# A helical minibinder against a peptidase C39 domain-containing protein

## The starting interface

The starting design was an 80-residue minibinder that rested its first and third helices against a peptidase C39 domain-containing protein from Candidatus Niyogibacteria. All structures and outcomes described here were computed, not measured.

Target sequence: MVPREAKTGFDSQHPDMKKLKIPYYRQETDYFCGPAALKMALEFFGKKVSQKKLAGLLKTNEKRGTLRRDMIKTARGFGLSARGFFGKNLDEVKKFLNTGNIAIVIFVEPSSEEDHYSVLAGVGRGCVVLNDPLSGKNFEIKEKDFIARWNKWNRWFMVIGRRAL

Starting binder: DEWLQARVREAKATVKDALKEFKAKGLGKKVAQAEKLLGKVKALEAKIKAGGLTKAQRAEYKDEIRNHKVTLDQIETAPN

Structure prediction before any mutation:
Amino acid sequence: MVPREAKTGFDSQHPDMKKLKIPYYRQETDYFCGPAALKMALEFFGKKVSQKKLAGLLKTNEKRGTLRRDMIKTARGFGLSARGFFGKNLDEVKKFLNTGNIAIVIFVEPSSEEDHYSVLAGVGRGCVVLNDPLSGKNFEIKEKDFIARWNKWNRWFMVIGRRAL
Amino acid sequence: DEWLQARVREAKATVKDALKEFKAKGLGKKVAQAEKLLGKVKALEAKIKAGGLTKAQRAEYKDEIRNHKVTLDQIETAPN
Repeated sequence: MVPREAKTGFDSQHPDMKKLKIPYYRQETDYFCGPAALKMALEFFGKKVSQKKLAGLLKTNEKRGTLRRDMIKTARGFGLSARGFFGKNLDEVKKFLNTGNIAIVIFVEPSSEEDHYSVLAGVGRGCVVLNDPLSGKNFEIKEKDFIARWNKWNRWFMVIGRRAL
Repeated sequence: DEWLQARVREAKATVKDALKEFKAKGLGKKVAQAEKLLGKVKALEAKIKAGGLTKAQRAEYKDEIRNHKVTLDQIETAPN
């Protein structure tokens, strides 16, 4: 009998928490967290596109990164619904995840302390799980710490789905 | 600090671009809000360019830049 852990390089104390299966891509450059996050979301819906092509569509540049409105516009350009929100709690965000949608958040990322796009893979058992363009696949962060960092952006997130939001 | 100056310049440019778009679309309430925000960003830019920032001031101004970017996104998202 050879047990194996299903988690990536950052061990989780809650391995059977509900998580979306989202393709993972690390950001290709220091300012590509937007293109990488959107690539993961689009590929979840079967839309395959490079981060470099996305950076062009998103007008991503080294100084500004990627604007929220361009993330939304570009997702819509692939035939998906996309909409930004402020101020919802994690339970409200989970409802979108449970109905086949992807959520992208901005939070203050712990290792860099920079404003950062990340893909919400799961929420439960006092933790948030992110497919994070910098920190890795299924990166876990304590819920209270995530909320404090997400609050800095008034809990902004965008939802991407196949049907109208 | 060069990075902080670059960040406030980027924020200023982003507000200016949004203001231009609001004016082109005739969105008078959003124009007024963006003009007020631009004034705040320009004031912050001046403080940063004056230099001599302590570590605490750099952290505070970084947060202030973020807050202005959040405000702009809220203006853009609001009904009008």

Helix 1 ran past the target's Lys63, Arg64 and Leu67 and formed salt bridges with its Glu114 and Arg69. Helix 3 crossed the target's aromatic Phe86 and Trp153 and paired with the surrounding charges: Arg68, Arg69, Glu114, Asp115 and Lys152. Each step introduced mutations into the best design so far, called the template, and was compared with it.

## The aromatic patch and its charged rim

Step 1 changed arginine 7 to asparagine, arginine 66 to asparagine and aspartate 73 to phenylalanine. The original residues formed salt bridges with target Glu114, Asp115 and Arg68, respectively. The variant was predicted to engage the target far less strongly than the template. It adopted a different pose, with Asn7 grazing target Leu67, Asn66 hydrogen bonding to target Arg68, and Phe73 against target Phe85 and Phe86. Removing these charge pairs together probably cost the binder its original alignment.

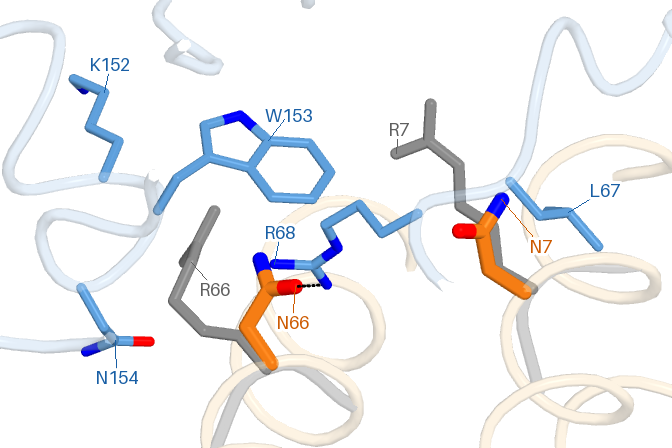
Arginines 7 and 66 to asparagine near target Leu67, Arg68 and Trp153, with the old binder laid onto the new pose (old side chains gray, new ones orange, target residues blue). Only one of the repeated predictions is pictured each time, with dashes for its possible hydrogen bonds; the text goes by what most predictions agree on, which may be fewer bonds.

Step 2 changed arginine 7 to lysine, alanine 18 to isoleucine and valine 70 to isoleucine. Arg7 paired with target Glu114, Ala18 barely reached target Arg69, and Val70 lay against target Trp153 and Asn154. The modelled complex bound more tightly, and this variant became the template. Lys7 had no stable contact, but Ile18 rested on target Arg69 and Ile70 additionally reached target Phe86. The larger nonpolar side chains may have filled gaps, although no mutation could be credited individually.

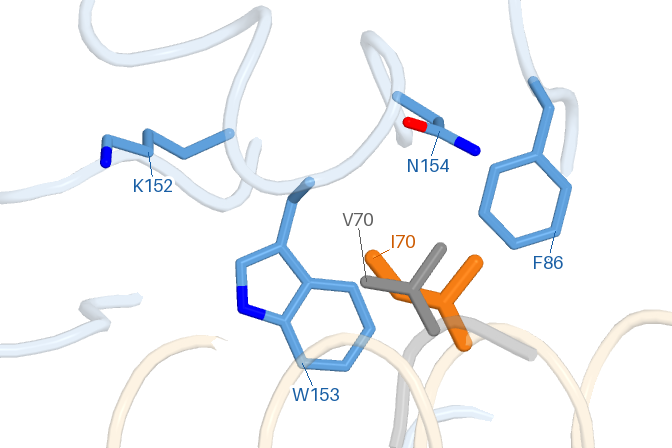
Valine 70 to isoleucine beside target Phe86, Trp153 and Asn154.

Step 3 changed glutamate 21 to glycine, lysine 69 to leucine and aspartate 73 to glutamate. Glu21 paired with target Arg69, the binder's Lys69 lay on target Trp153, and Asp73 contacted target Arg68 and Phe86. The prediction flagged a possible affinity loss. Glu73 kept its salt bridge and added a hydrogen bond to target Trp156, whereas Gly21 lost contact and Leu69 only brushed target Arg68 and Trp153. Those losses, and glycine's poor helix propensity, may have outweighed the new bond.

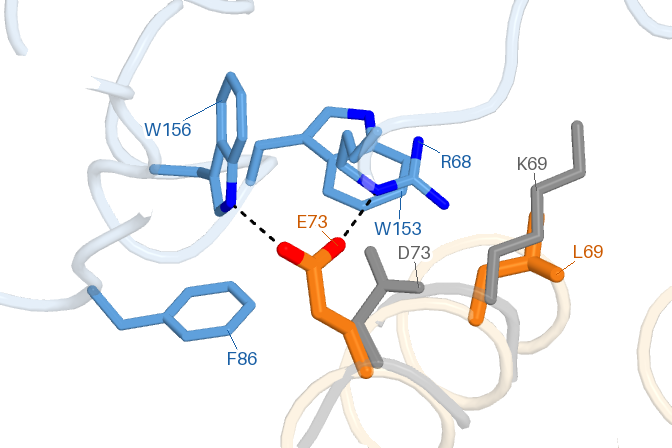
Aspartate 73 to glutamate and lysine 69 to leucine among target Arg68, Phe86, Trp153 and Trp156.

Step 4 changed glutamate 21 to glutamine, lysine 69 to proline and glutamate 76 to glutamine. Both glutamates formed salt bridges with target Arg69, and the lysine covered target Trp153. Predicted engagement was far weaker than the template's. The variant could not be placed with confidence, so its contacts were unknown. Neutralizing the partners of target Arg69 and inserting a helix-breaking proline were both plausible causes.

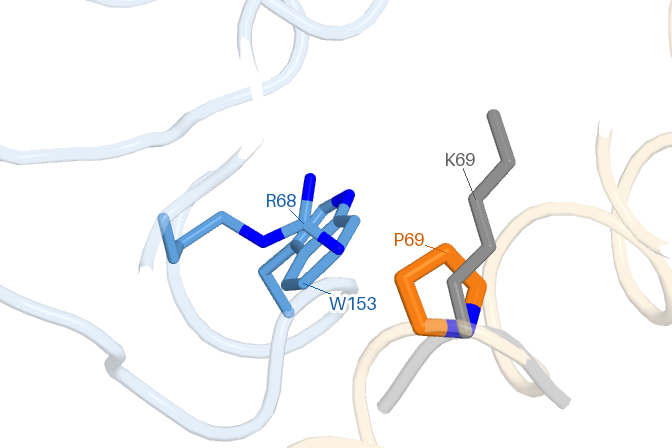
Lysine 69 to proline near target Arg68 and Trp153, with the variant laid onto the template's pose.

Step 5 changed threonine 77 to glutamine, near the end of helix 3, where the threonine had no lasting contact with the target. The complex was predicted to bind more tightly, and the variant became the template. Gln77 hydrogen bonded to the backbone of target Gly84 and lay against target Phe86. The longer side chain apparently extended the interface to a strand that threonine had not reached.

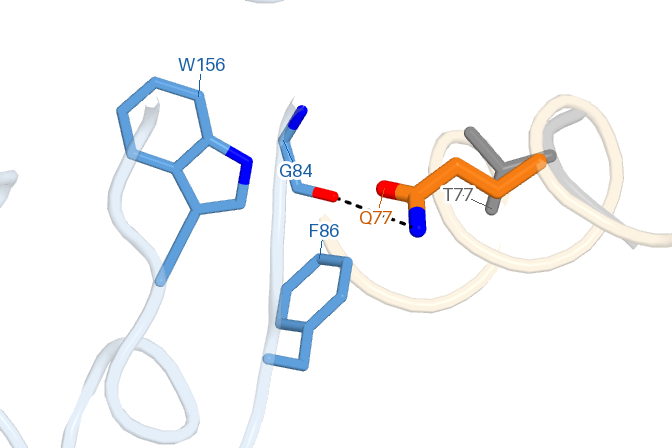
Threonine 77 to glutamine beside target Gly84, Phe86 and Trp156.

## Helix 1 and the middle of helix 3

Step 6 changed glutamate 10 to asparagine, asparagine 67 to tryptophan and isoleucine 70 to alanine. Glu10 lay against target Lys63 and paired with target Arg64, Asn67 skimmed target Lys152, and Ile70 contacted target Phe86, Trp153 and Asn154. A possible loss of affinity was predicted. Asn10 exchanged the salt bridge for a hydrogen bond to the backbone of target Lys63, Ala70 lost target Asn154, and Trp67 made only glancing contacts. The tryptophan's bulk seemingly did not compensate for the lost charge pair and thinner packing.

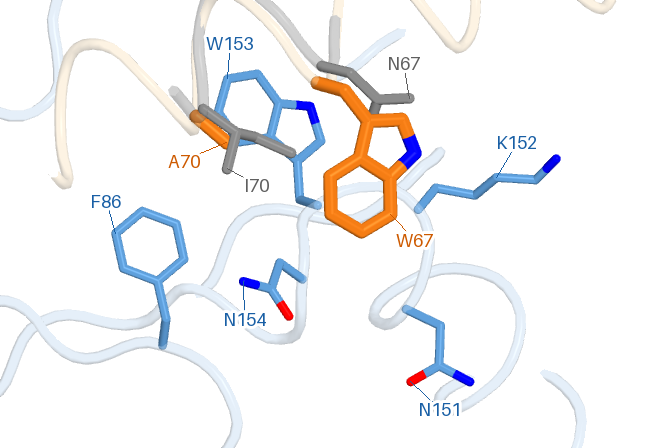
Isoleucine 70 to alanine and asparagine 67 to tryptophan near target Phe86, Lys152, Trp153 and Asn154.

Step 7 changed glutamate 10 to isoleucine, threonine 14 to isoleucine and arginine 66 to leucine. Glu10 paired with target Arg64, Thr14 hydrogen bonded to that arginine, and Arg66 paired with target Asp115 while lying on target Lys152 and Trp153. The variant was predicted to engage the target far less strongly. The new residues kept nonpolar contacts but lost these polar bonds. The binder's Lys69 took over target Asp115, while its Lys62 lost target Glu113 and Glu114. Hydrophobic packing appeared a poor substitute for pairing with this charged surface.

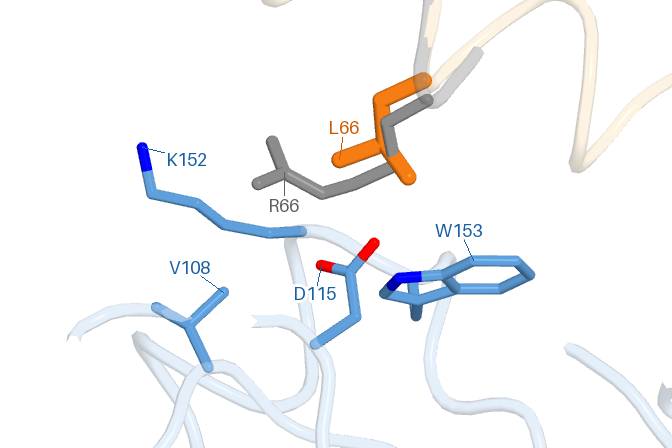
Arginine 66 to leucine among target Val108, Asp115, Lys152 and Trp153.

Step 8 changed lysine 7 to histidine. In the current template's model, this lysine formed a salt bridge with target Glu114. The computed complex bound about as tightly as the template, which was retained. His7 lost the bridge and only grazed target Lys63. The bridge, already absent in step 2, probably contributed little.

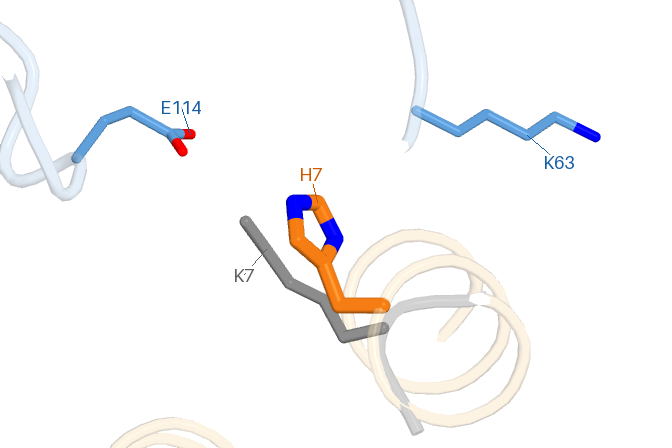
Lysine 7 to histidine near target Lys63 and Glu114.

## Helix 3 from target Lys152 to Arg69

Step 9 changed glutamate 76 to proline. The glutamate lay against target Arg69 and formed a salt bridge with it. The prediction pointed to a possible affinity loss. Pro76 had no persistent contact, and the neighbouring Gln77 came off target Phe86. Proline likely both removed a useful charge and distorted the end of the helix.

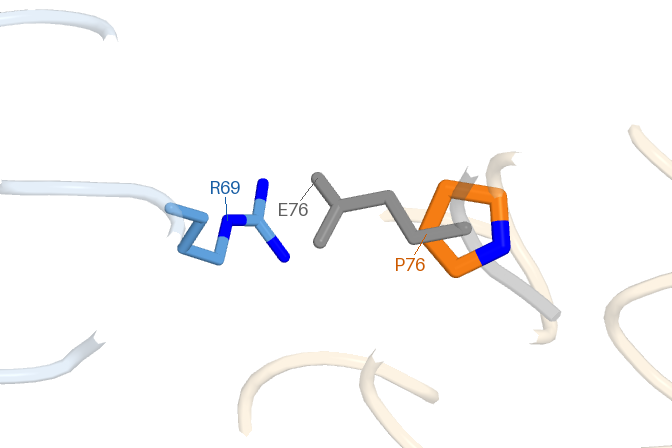
Glutamate 76 to proline opposite target Arg69.

Step 10 changed arginine 66 to glutamine, isoleucine 70 to valine and glutamine 74 to lysine. Arg66 paired with target Asp115, Ile70 spanned target Phe86, Trp153 and Asn154, and Gln74 rested on target Phe86. Modelled engagement fell far below the template's. Gln66 offered target Asp115 only a hydrogen bond, Val70 lost target Asn154, and Lys74 stayed on target Phe86. As in step 7, the binder's Lys69 paired with target Asp115 and its Lys62 lost target Glu113 and Glu114, although its Trp3 now hydrogen bonded to the latter. This recurring rearrangement suggested that losing the arginine contributed.

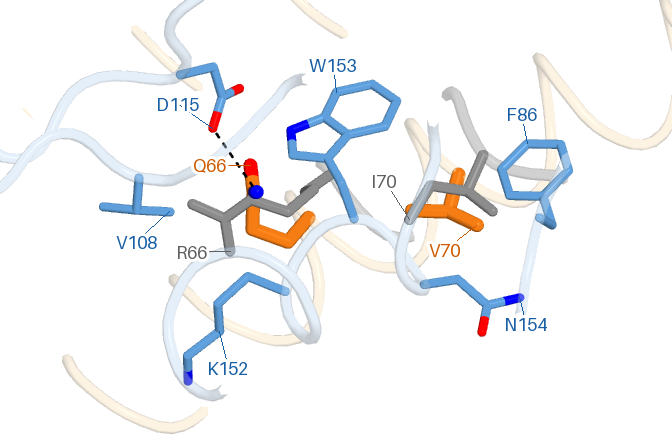
Arginine 66 to glutamine and isoleucine 70 to valine near target Phe86, Asp115, Lys152 and Trp153.

Step 11 changed aspartate 63 to glutamate, isoleucine 70 to valine and glutamate 76 to aspartate. The acids paired with target Lys152 and Arg69, respectively, and Ile70 sat on the aromatic patch. The complex was predicted to bind more tightly, and the variant became the template. Both salt bridges survived, Glu63 added packing against target Lys152, and Gln77 gained a hydrogen bond to target Trp156. Val70 retained only target Trp153, and Lys62 lost its hydrogen bond to the backbone of target Glu113. The altered acid lengths may have improved the fit, but neither was tested alone.

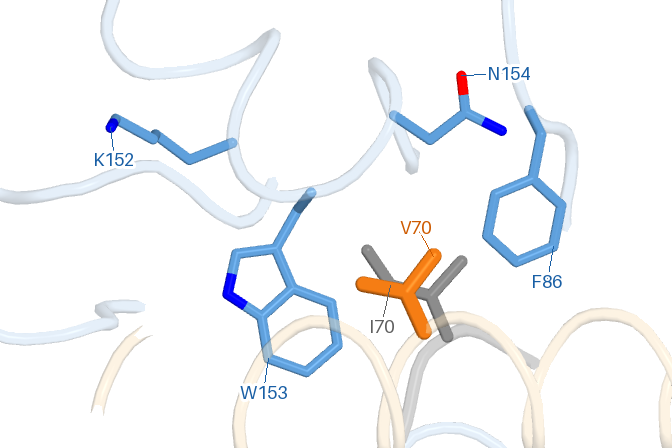
Isoleucine 70 to valine beside target Phe86, Trp153 and Asn154.

## Around the target's Arg69, Asp115 and Arg68

Step 12 changed isoleucine 18 to leucine, asparagine 67 to glutamine and aspartate 76 to leucine. Ile18 and Asp76 both contacted target Arg69, the latter through a salt bridge, and Asn67 lightly touched target Lys152. The prediction flagged a possible large affinity loss. Leu18 scarcely reached target Arg69, Leu76 touched it without pairing, and Thr14 lost its hydrogen bond to target Arg64. Weakened contact with these arginines probably outweighed the additions, which included a hydrogen bond from Gln67 to the backbone of target Lys152.

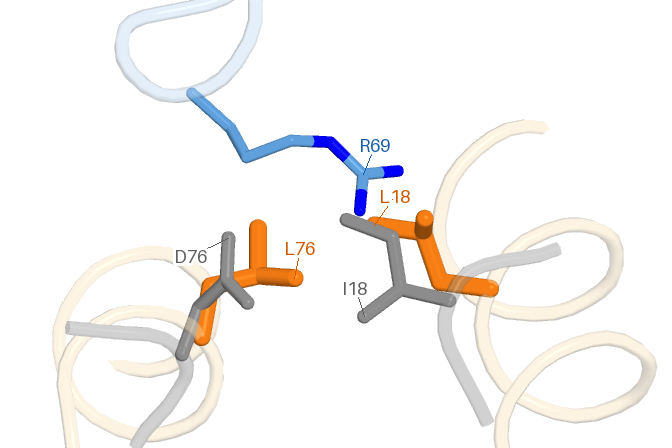
Aspartate 76 to leucine and isoleucine 18 to leucine around target Arg69.

Step 13 changed isoleucine 18, glutamate 21 and asparagine 67 each to glutamine. Ile18 rested on target Arg69, Glu21 paired with it, and Asn67 was at the edge of target Lys152. The variant was predicted to engage the target far less strongly. No reliable binding geometry emerged. As in step 4, the mutations had removed support from target Arg69, a possible explanation that contacts could not confirm.

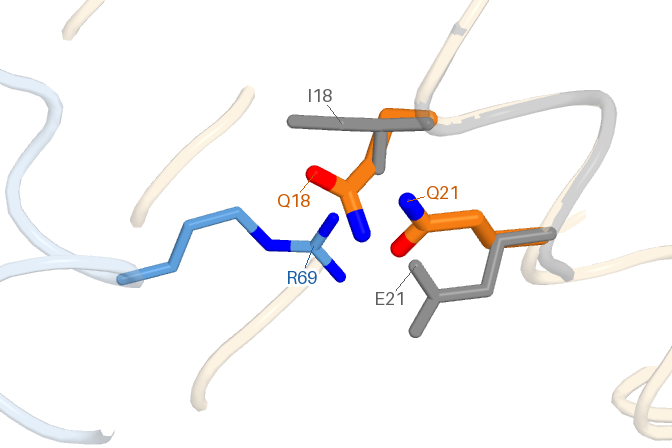
Isoleucine 18 and glutamate 21 to glutamine near target Arg69, with the variant laid onto the template's pose.

Step 14 changed arginine 66 to methionine. The arginine paired with target Asp115 and lay on target Trp153 and Lys152, despite sharing the lysine's charge. The modelled complex bound less tightly than the template. Met66 contacted target Val108 and Trp153, the binder's Lys69 again took over target Asp115, and Thr14 lost its bond to target Arg64. Lys62 regained the backbone of target Glu113. This isolated mutation suggested that arginine's combination of charge and packing outweighed any repulsion from target Lys152.

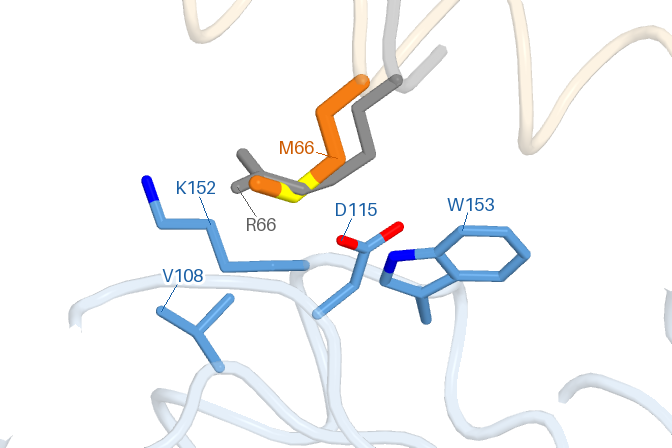
Arginine 66 to methionine among target Val108, Asp115, Lys152 and Trp153.

Step 15 changed aspartate 73 to tyrosine. The aspartate paired with target Arg68 and touched target Phe86. A possible drop in affinity was predicted. Tyr73 lay against target Arg68 and Trp153 without a salt bridge. Gln77 gained packing on target Gly84, but Thr14, Lys62 and Asp76 lost contacts with target Leu67, Glu114 and Arg69, respectively. The ring probably shifted the binder as well as removing a charge pair, consistent with the altered pose in step 1.

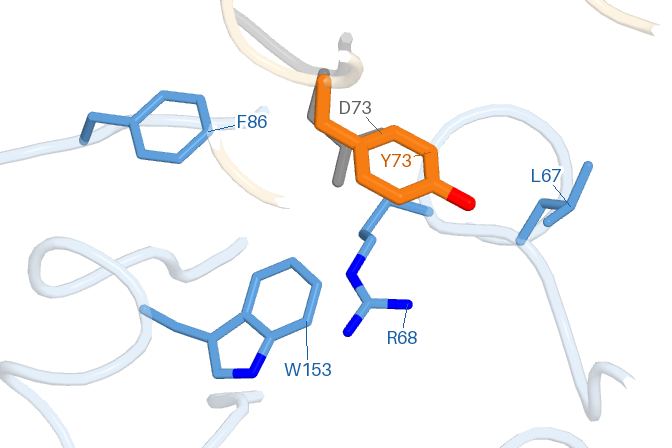
Aspartate 73 to tyrosine among target Leu67, Arg68, Phe86 and Trp153.

## The final interface

The best design was the variant from step 11, which had a confidently modelled interface and was predicted to bind far more strongly than the starting design. It carried arginine 7 to lysine, alanine 18 to isoleucine, aspartate 63 to glutamate, glutamate 76 to aspartate and threonine 77 to glutamine. Position 70 had returned to valine.

Final binder: DEWLQAKVREAKATVKDILKEFKAKGLGKKVAQAEKLLGKVKALEAKIKAGGLTKAQRAEYKEEIRNHKVTLDQIDQAPN

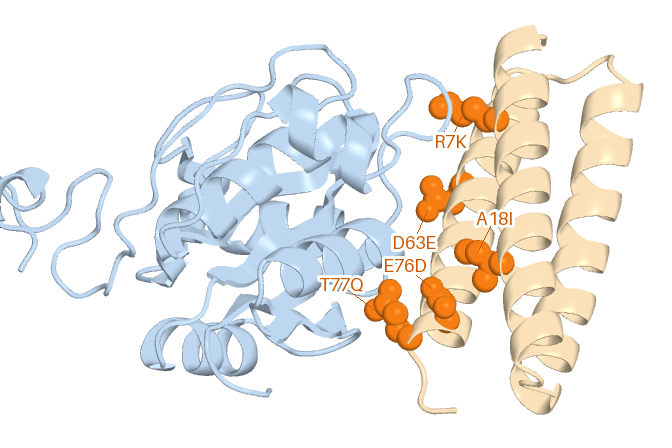
The final complex, with the target pale blue, the binder pale orange and side chains that differ from the start as orange spheres.

The predictions favored a binder that matched the charges around the target's aromatic patch. Single mutations supported arginine at binder position 66 for target Asp115 and Trp153, aspartate at 73 for target Arg68, and glutamine at 77 near target Phe86. Target Arg69 was best served by acids at binder positions 21 and 76 with isoleucine at 18, although this evidence came mostly from combined mutations. The favored design also placed Glu10, Thr14 and Asp17 against target Arg64, Lys62 against target Glu114, and Glu63 against target Lys152. Valine or isoleucine suited binder position 70 beside target Trp153, and position 7 tolerated losing its salt bridge.

The predictions disfavored prolines in helix 3, aromatic rings at binder position 73, and neutral replacements for the residues paired with target Arg68, Arg69 and Asp115, even when those replacements added packing or hydrogen bonds.